# Mutating a nanobody against S-adenosylmethionine decarboxylase

The target is a bacterial S-adenosylmethionine decarboxylase proenzyme.

Target sequence: MKAIGTHLVVDAWESPAELLNDPECIRGALMDAVSVGGATLIDLCVHQFSPHGVTATATLAESHIALHTWPEHGYFAADLFFCGAGNPRKALEFLTQVLQAKQAKITTLTRGFEPMARPEDSSRWRPESQAVPAG

Starting nanobody, numbered sequentially along the chain: EVQLVESGGGLVQTGGSLRLSCTASGSNVLRHSAGWYRQVPGTQYELVAGIYGKDTTVYEDSVKGRFTISRDNAKNTLYLQMNSLKPEDTGMYYCAGLRPGRSSKSWGQGTQVTVSS

Backbone model:
Amino acid sequence: MKAIGTHLVVDAWESPAELLNDPECIRGALMDAVSVGGATLIDLCVHQFSPHGVTATATLAESHIALHTWPEHGYFAADLFFCGAGNPRKALEFLTQVLQAKQAKITTLTRGFEPMARPEDSSRWRPESQAVPAG
Amino acid sequence: EVQLVESGGGLVQTGGSLRLSCTASGSNVLRHSAGWYRQVPGTQYELVAGIYGKDTTVYEDSVKGRFTISRDNAKNTLYLQMNSLKPEDTGMYYCAGLRPGRSSKSWGQGTQVTVSS
């Protein structure tokens, strides 16, 4: 299967709370991470929550970076989707260095136009004949 | 209006040292996220060293162990100490900082560093 891009899903632990609750640090880190990863920034939104926590999204010519921090847990979750020639792993390594995470788990997802072959026969999703329960 | 003024560039021999300075006026633009960037003719800008939050520093791999970024918030000044310089370090060096809430950096005019063999 030929991937259309690289999608990294990240859990990061043991980051200092003061960095994770600093929207300007995160803004600067994301701007440089995009450049380090060889991507092009289109737009950047950074929102600080009360009493703590930051969500940021970067729209790239190559897709996106998104993250959310939990300073009270020393934790952040991020995803980096690069559909172009960039290097999302390098962008991620930069972010974890700036935010001083001591541990991280990186899951790489393959994205593509072609459906994957499934060894089990069932699909949990069904066409329009099934109602989806309200959340 | 934010103005960033770089100084300290020049011509130096391989193995030599230079210290770049960048002084901000008009705001504390260097206090949050700030860095040194370089451009070799015919290439894109690349991060050389950045400082984020209180004192978190990150360096490009090719300069690690040779360059040191620091800042003096009382003087609104960002520094780059460059040791063991190589011809590959030749380029125009720019200081940049990010004002709070902005989505673009404020840039200096650049200072030339030329490292001869």

All structures and binding effects described here are computed predictions, not measurements.

## 1. S104V

Ser104, in the binder's CDR3, only grazes target Met31. With valine there, predicted binding is far weaker, and the starting design remains the incumbent. The variant has no reliable docking arrangement, so contacts cannot explain the loss; perhaps a branched side chain distorts the loop.

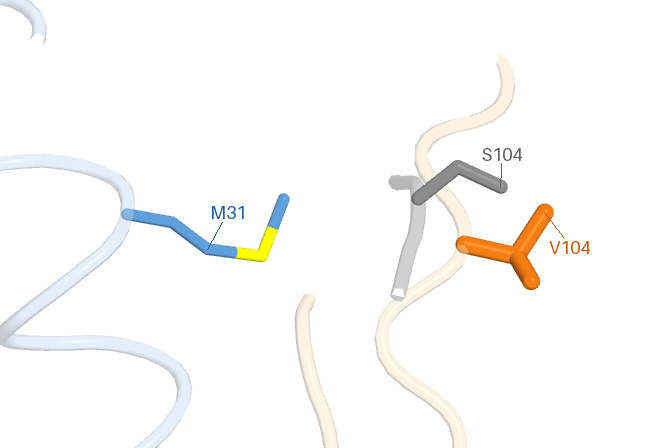
S104V overlaid on the incumbent's pose near target Met31, with the old side chain gray, the new one orange and the target blue. In every panel, a dashed line is a polar contact in that particular model; some don't hold up in repeat predictions, and the text doesn't count them.

## 2. G53Y

Gly53 in CDR2 makes glancing contact with target Leu19, Asp22 and Cys25. The calculation disfavors tyrosine here. The ring does lie against target Glu18, Leu19 and Cys25, but accommodating it may cost more than the packing returns.

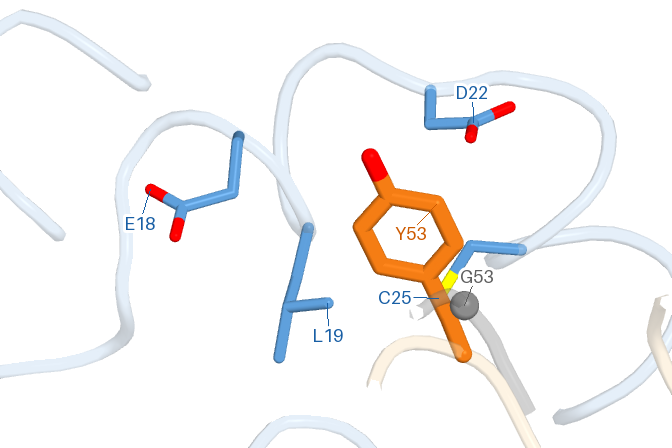
G53Y with target Glu18, Leu19, Asp22 and Cys25.

## 3. K54G

Lys54, also in CDR2, has no persistent contact with the target. Predicted binding is stronger with glycine, and this variant becomes the incumbent. Gly54 only brushes target Leu19 and Gln100, while in CDR3, Ser103 settles against target Leu44 and Pro100 leaves target Glu24. The benefit is probably indirect, with a more flexible CDR2 letting the binder seat differently.

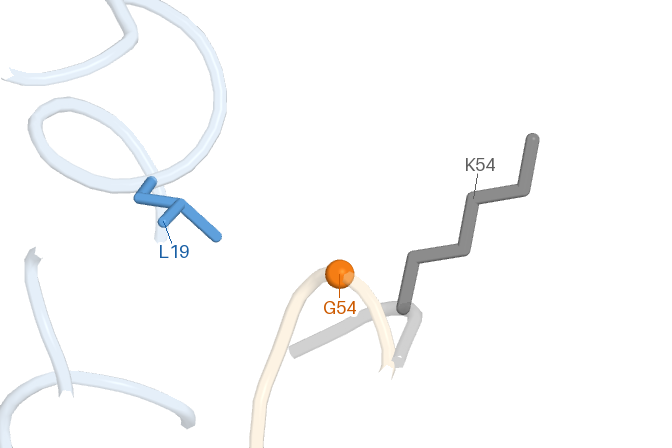
K54G beside target Leu19.

## 4. G101S and S103W

In CDR3, the Gly101 backbone hydrogen-bonds to target Glu24, and Ser103 rests on target Leu44. Together the mutations weaken predicted binding. Ser101 keeps the backbone bond and Trp103 spreads across target Leu41, Ile42, Asp43 and Leu44, but binder Leu47 loses target Val36. The indole may lever the framework away, although neither mutation is tested alone.

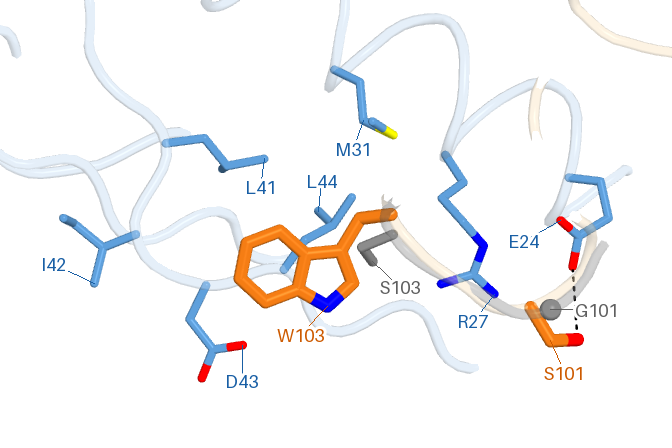
G101S and S103W with target Glu24, Arg27, Met31 and Leu41 through Leu44.

## 5. T56E and S103G

Thr56 in CDR2 sits against target Val98 and hydrogen-bonds to target Gln100, while binder Ser103 contacts target Leu44. This pair is strongly disfavored by the calculation. No dependable pose emerges, so the cause is uncertain: a carboxylate may be costly beside the target's nonpolar Val98, or glycine may loosen CDR3.

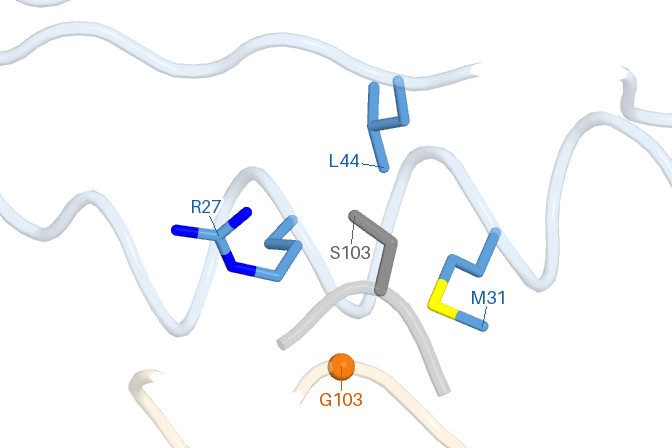
S103G overlaid on the incumbent's pose, with target Arg27, Met31 and Leu44.

## 6. R102S

Arg102 in CDR3 just reaches target Arg27. Serine leaves predicted binding about the same, so the incumbent stays. Ser102 is equally peripheral; binder Pro100 regains target Glu24 while binder Ser103 loses target Leu44, changes that may offset each other.

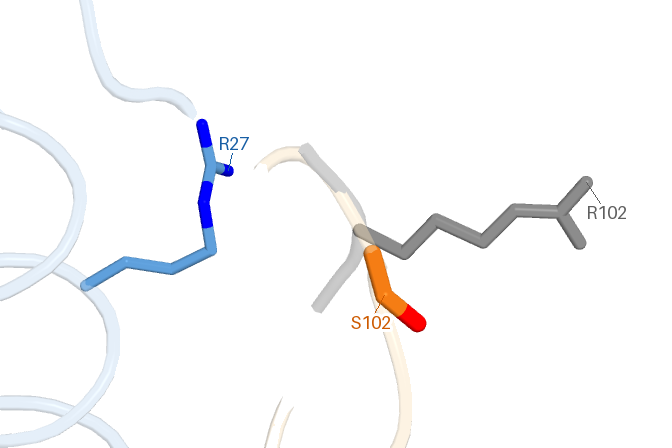
R102S beside target Arg27.

## 7. T56V and S103N

Binder Thr56 still contacts target Val98 and bonds to target Gln100, and binder Ser103 lies on target Leu44. The calculation favors this variant, and both mutations join K54G in the incumbent.

Val56 gives up the hydrogen bond but packs against both Val98 and Gln100 of the target. Asn103 keeps the contact with target Leu44 and adds hydrogen bonds to that residue's backbone and to target Arg27. Valine offers threonine's shape with a nonpolar surface, and an amide can both donate and accept hydrogen bonds, which suits a strand backbone beside an arginine. Either mutation, or both, could account for the gain.

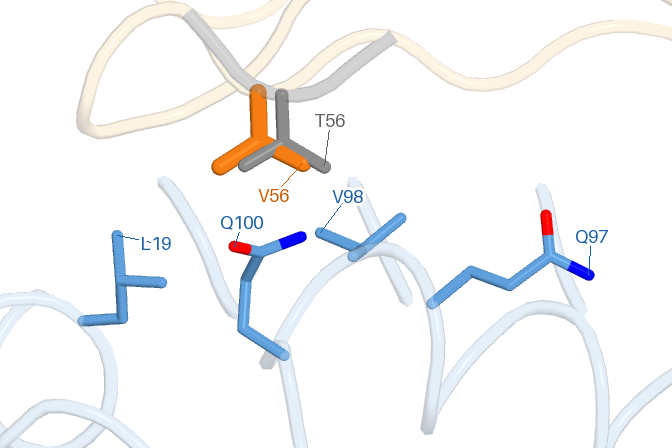
T56V with target Leu19, Gln97, Val98 and Gln100.

## 8. G101E

Binder Gly101 holds target Glu24 through a backbone hydrogen bond. Predicted binding is essentially unchanged with glutamate, which is not kept. Glu101 makes no lasting contact, but binder Pro100 now meets target Glu24 and binder Tyr52 meets target Gly28, possibly making up for the lost bond.

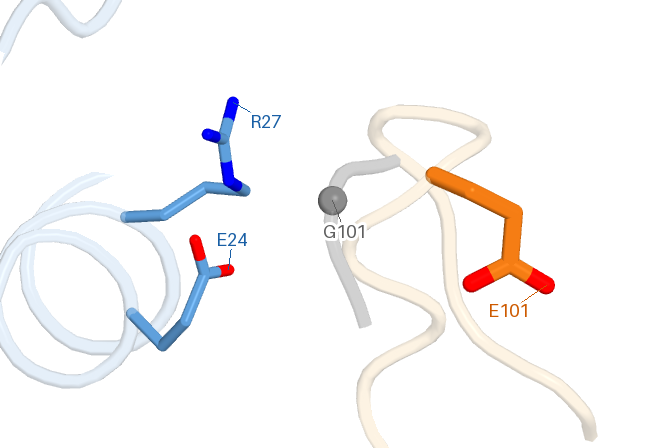
G101E with target Glu24 and Arg27.

## 9. S33Y and V58T

Ser33 in CDR1 skims target Glu24, Cys25 and Gly28, while Val58 in CDR2 nestles against Phe94, Gln97 and Val98 on a target helix. Predicted binding comes out weaker. Tyr33 contacts target Gly28 and hydrogen-bonds to target Asp32, but Thr58 loses target Val98, and binder Leu47 shifts from target Val36 to Asp32. Poorer hydrophobic packing may outweigh the added contacts, though the two mutations cannot be separated.

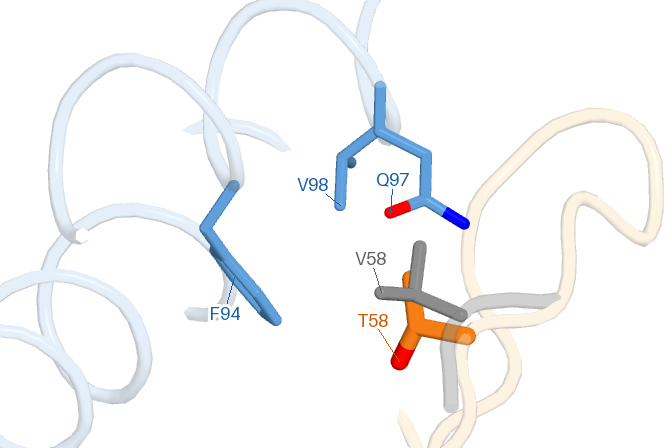
V58T with target Phe94, Gln97 and Val98.

## 10. V56L and G101T

Binder Val56 lies against target Val98 and Gln100, and the binder's Gly101 backbone bonds to target Glu24. The calculation disfavors the pair by a wide margin. Both new residues keep those contacts, but binder Val58 loses target Val98. The longer leucine may crowd its neighbor, although that small change hardly explains so large a drop.

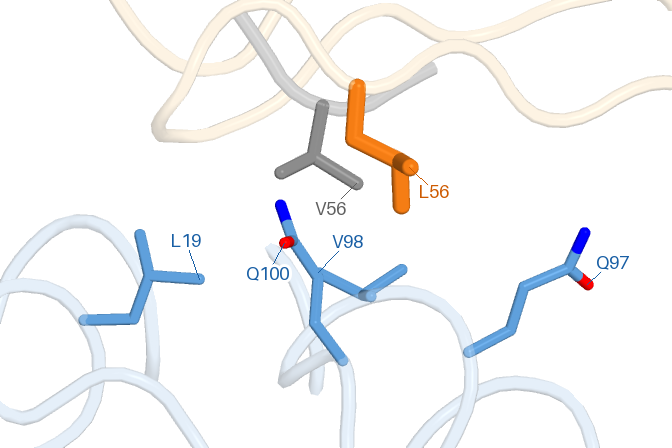
V56L with target Leu19, Gln97, Val98 and Gln100.

## 11. R102Q

Binder Arg102 has only marginal contact with target Arg27. The calculation shows no real preference for glutamine, and arginine stays. Gln102 makes the same light contact, suggesting that the charge here matters little.

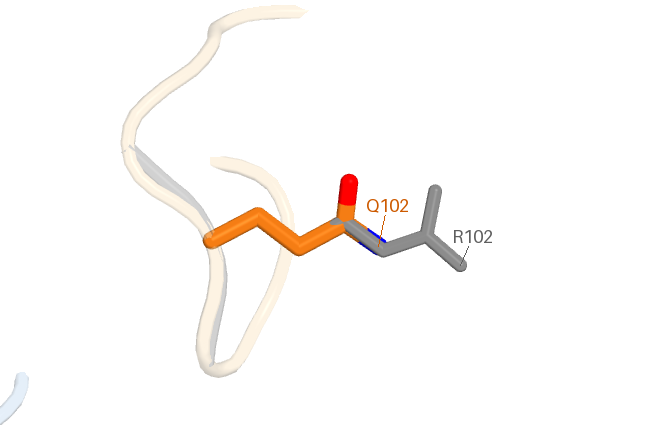
R102Q, with no target residue near enough to draw.

## 12. S33T and R102K

Binder Ser33 lightly touches target Glu24, Cys25 and Gly28, as binder Arg102 does target Arg27. Predicted binding holds level, and neither mutation is carried forward. Thr33 and Lys102 reproduce those faint contacts, as one might expect of conservative changes. Binder Tyr52 gains packing against target Gly28 and Ala29, apparently to little effect.

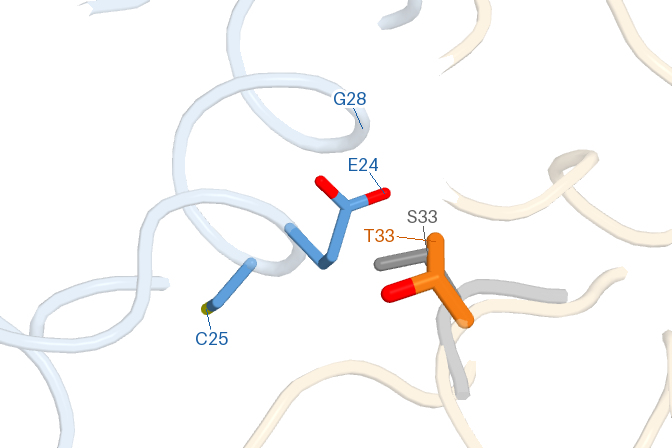
S33T with target Glu24, Cys25 and Gly28.

## 13. Y52F and G53L

Tyr52 in CDR2 hydrogen-bonds to target Asp32 and presses against it and target Phe94 and Val98; binder Gly53 grazes target Leu19, Asp22 and Cys25. The variant is disfavored by the calculation. Leu53 packs more fully against glycine's neighbors, while Phe52 keeps the hydrophobic contacts but loses target Asp32 entirely. The missing hydroxyl is a plausible cause, though leucine may contribute.

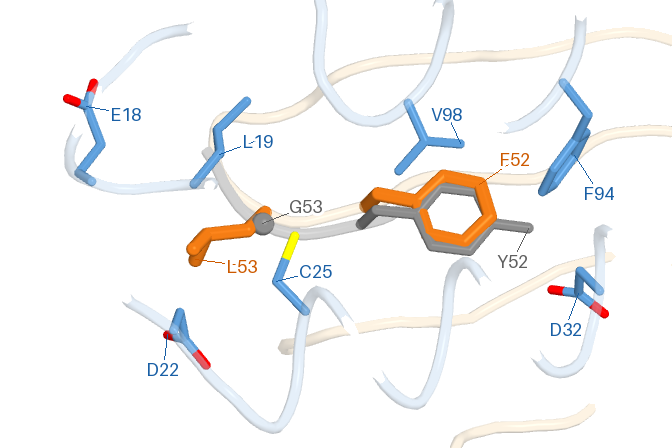
Y52F and G53L with target Leu19, Asp22, Cys25, Asp32, Phe94 and Val98.

## 14. G53L and G54R

Both binder glycines brush target Leu19, and Gly53 also reaches target Asp22 and Cys25. Predicted binding scarcely moves, so the incumbent stands. Leu53 fills in against all three, and Arg54 lies along target Glu18 and Leu19, forming a salt bridge with the glutamate. Leucine is tolerated in this setting, which points toward Y52F as the problem in the previous variant, unless the salt bridge is masking a cost.

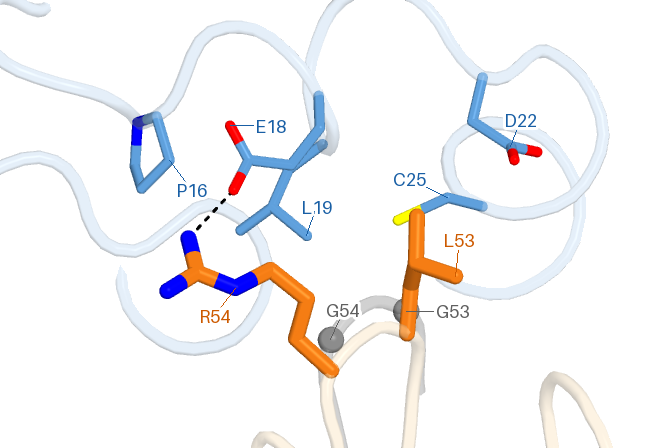
G53L and G54R with target Pro16, Glu18, Leu19, Asp22 and Cys25.

## 15. Y52H and G53N

Binder Tyr52 spans target Asp32, Phe94 and Val98, and binder Gly53 sits lightly by target Leu19, Asp22 and Cys25. Here predicted binding is much weaker. His52 retains the packing but not the hydrogen bond to target Asp32, and framework Tyr37 stops packing against that aspartate. Asn53 bonds to target Asp22 and contacts target Cys25. Disruption around target Asp32 again seems a likely cause, although position 52 is never changed alone.

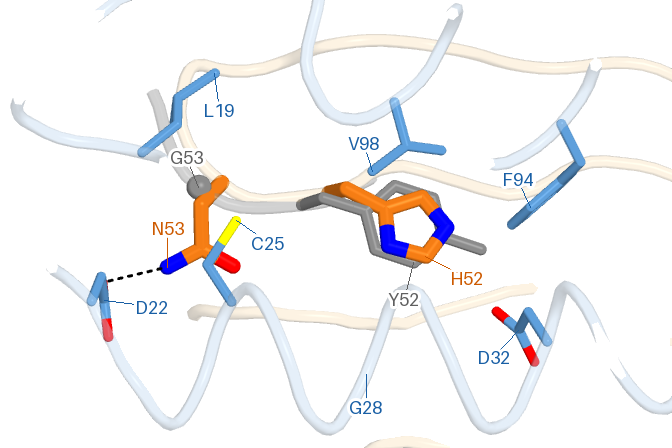
Y52H and G53N with target Asp22, Cys25, Asp32, Phe94 and Val98.

## 16. G101R

Binder Gly101 engages target Glu24 through its main chain. Arginine is neither favored nor disfavored by the calculation, and glycine stays. Arg101 keeps the backbone bond without forming a salt bridge, so its side chain appears to add little.

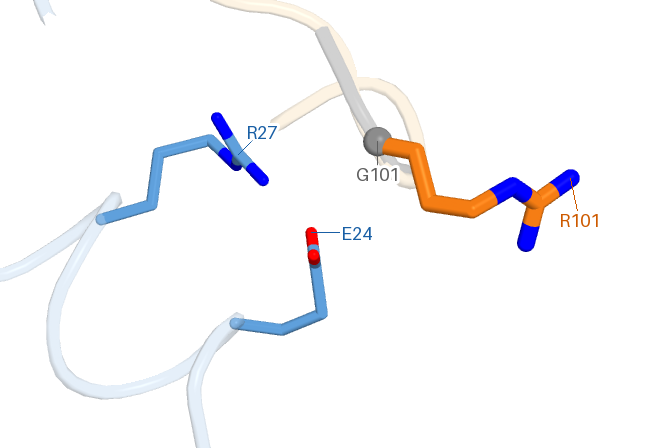
G101R with target Glu24 and Arg27.

## 17. R102F

Binder Arg102 sits at the fringe of the interface, by target Arg27. With phenylalanine, predicted binding is much as before, and the incumbent is retained. The ring only grazes the same residue, consistent with a position that has little to pack against.

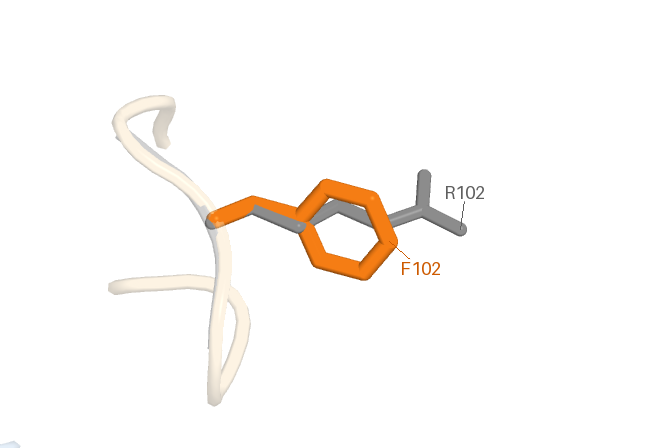
R102F, with no target residue within drawing distance.

## The final design and what the predictions favor

The best design is variant 7, which carries K54G, T56V and S103N. Its predicted binding is far stronger than that of the starting nanobody, and its interface is modelled with confidence.

Final sequence: EVQLVESGGGLVQTGGSLRLSCTASGSNVLRHSAGWYRQVPGTQYELVAGIYGGDVTVYEDSVKGRFTISRDNAKNTLYLQMNSLKPEDTGMYYCAGLRPGRNSKSWGQGTQVTVSS

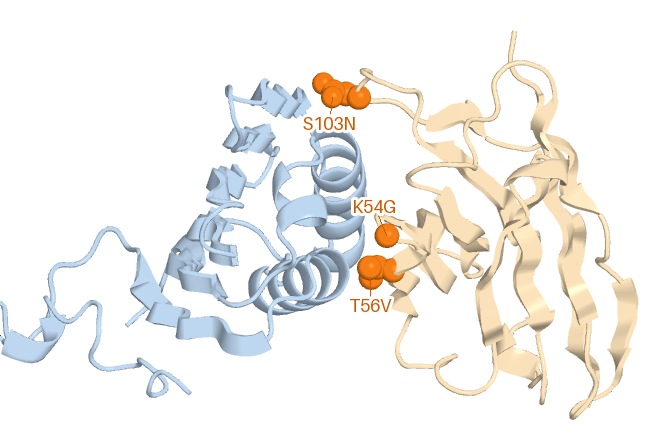
The final complex, with the target pale blue, the binder pale orange and the side chains that differ from the start as orange spheres.

The predictions favor a binder that surrounds target Asp32 with polar partners: hydrogen bonds from Tyr37 and Tyr52, and a salt bridge from Lys105, which also packs against target Met31. Next to this, binder Leu47, Tyr52, Val56 and Val58 cover the hydrophobic surface formed by target Val36, Phe94 and Val98, with compact valines appearing to suit 56 and 58. In CDR3, Leu98 rests on target Arg27, and a small amide at 103 links that arginine to the backbone of target Leu44. Binder positions 37, 47, 98 and 105 are never mutated, so their importance is inferred from contacts alone.

Elsewhere on the binder, glycine is favored over lysine at 54, position 102 accepts every side chain tried, and 101 tolerates either charge. The calculation argues against valine at 104 and tyrosine at 53. On the less certain evidence of paired mutations, it also argues against replacing Tyr52, and against glutamate or leucine at 56, threonine at 58, glycine at 103, and large aromatics at 33 or 103. Extra contact from a bigger side chain is not in itself enough to strengthen predicted binding.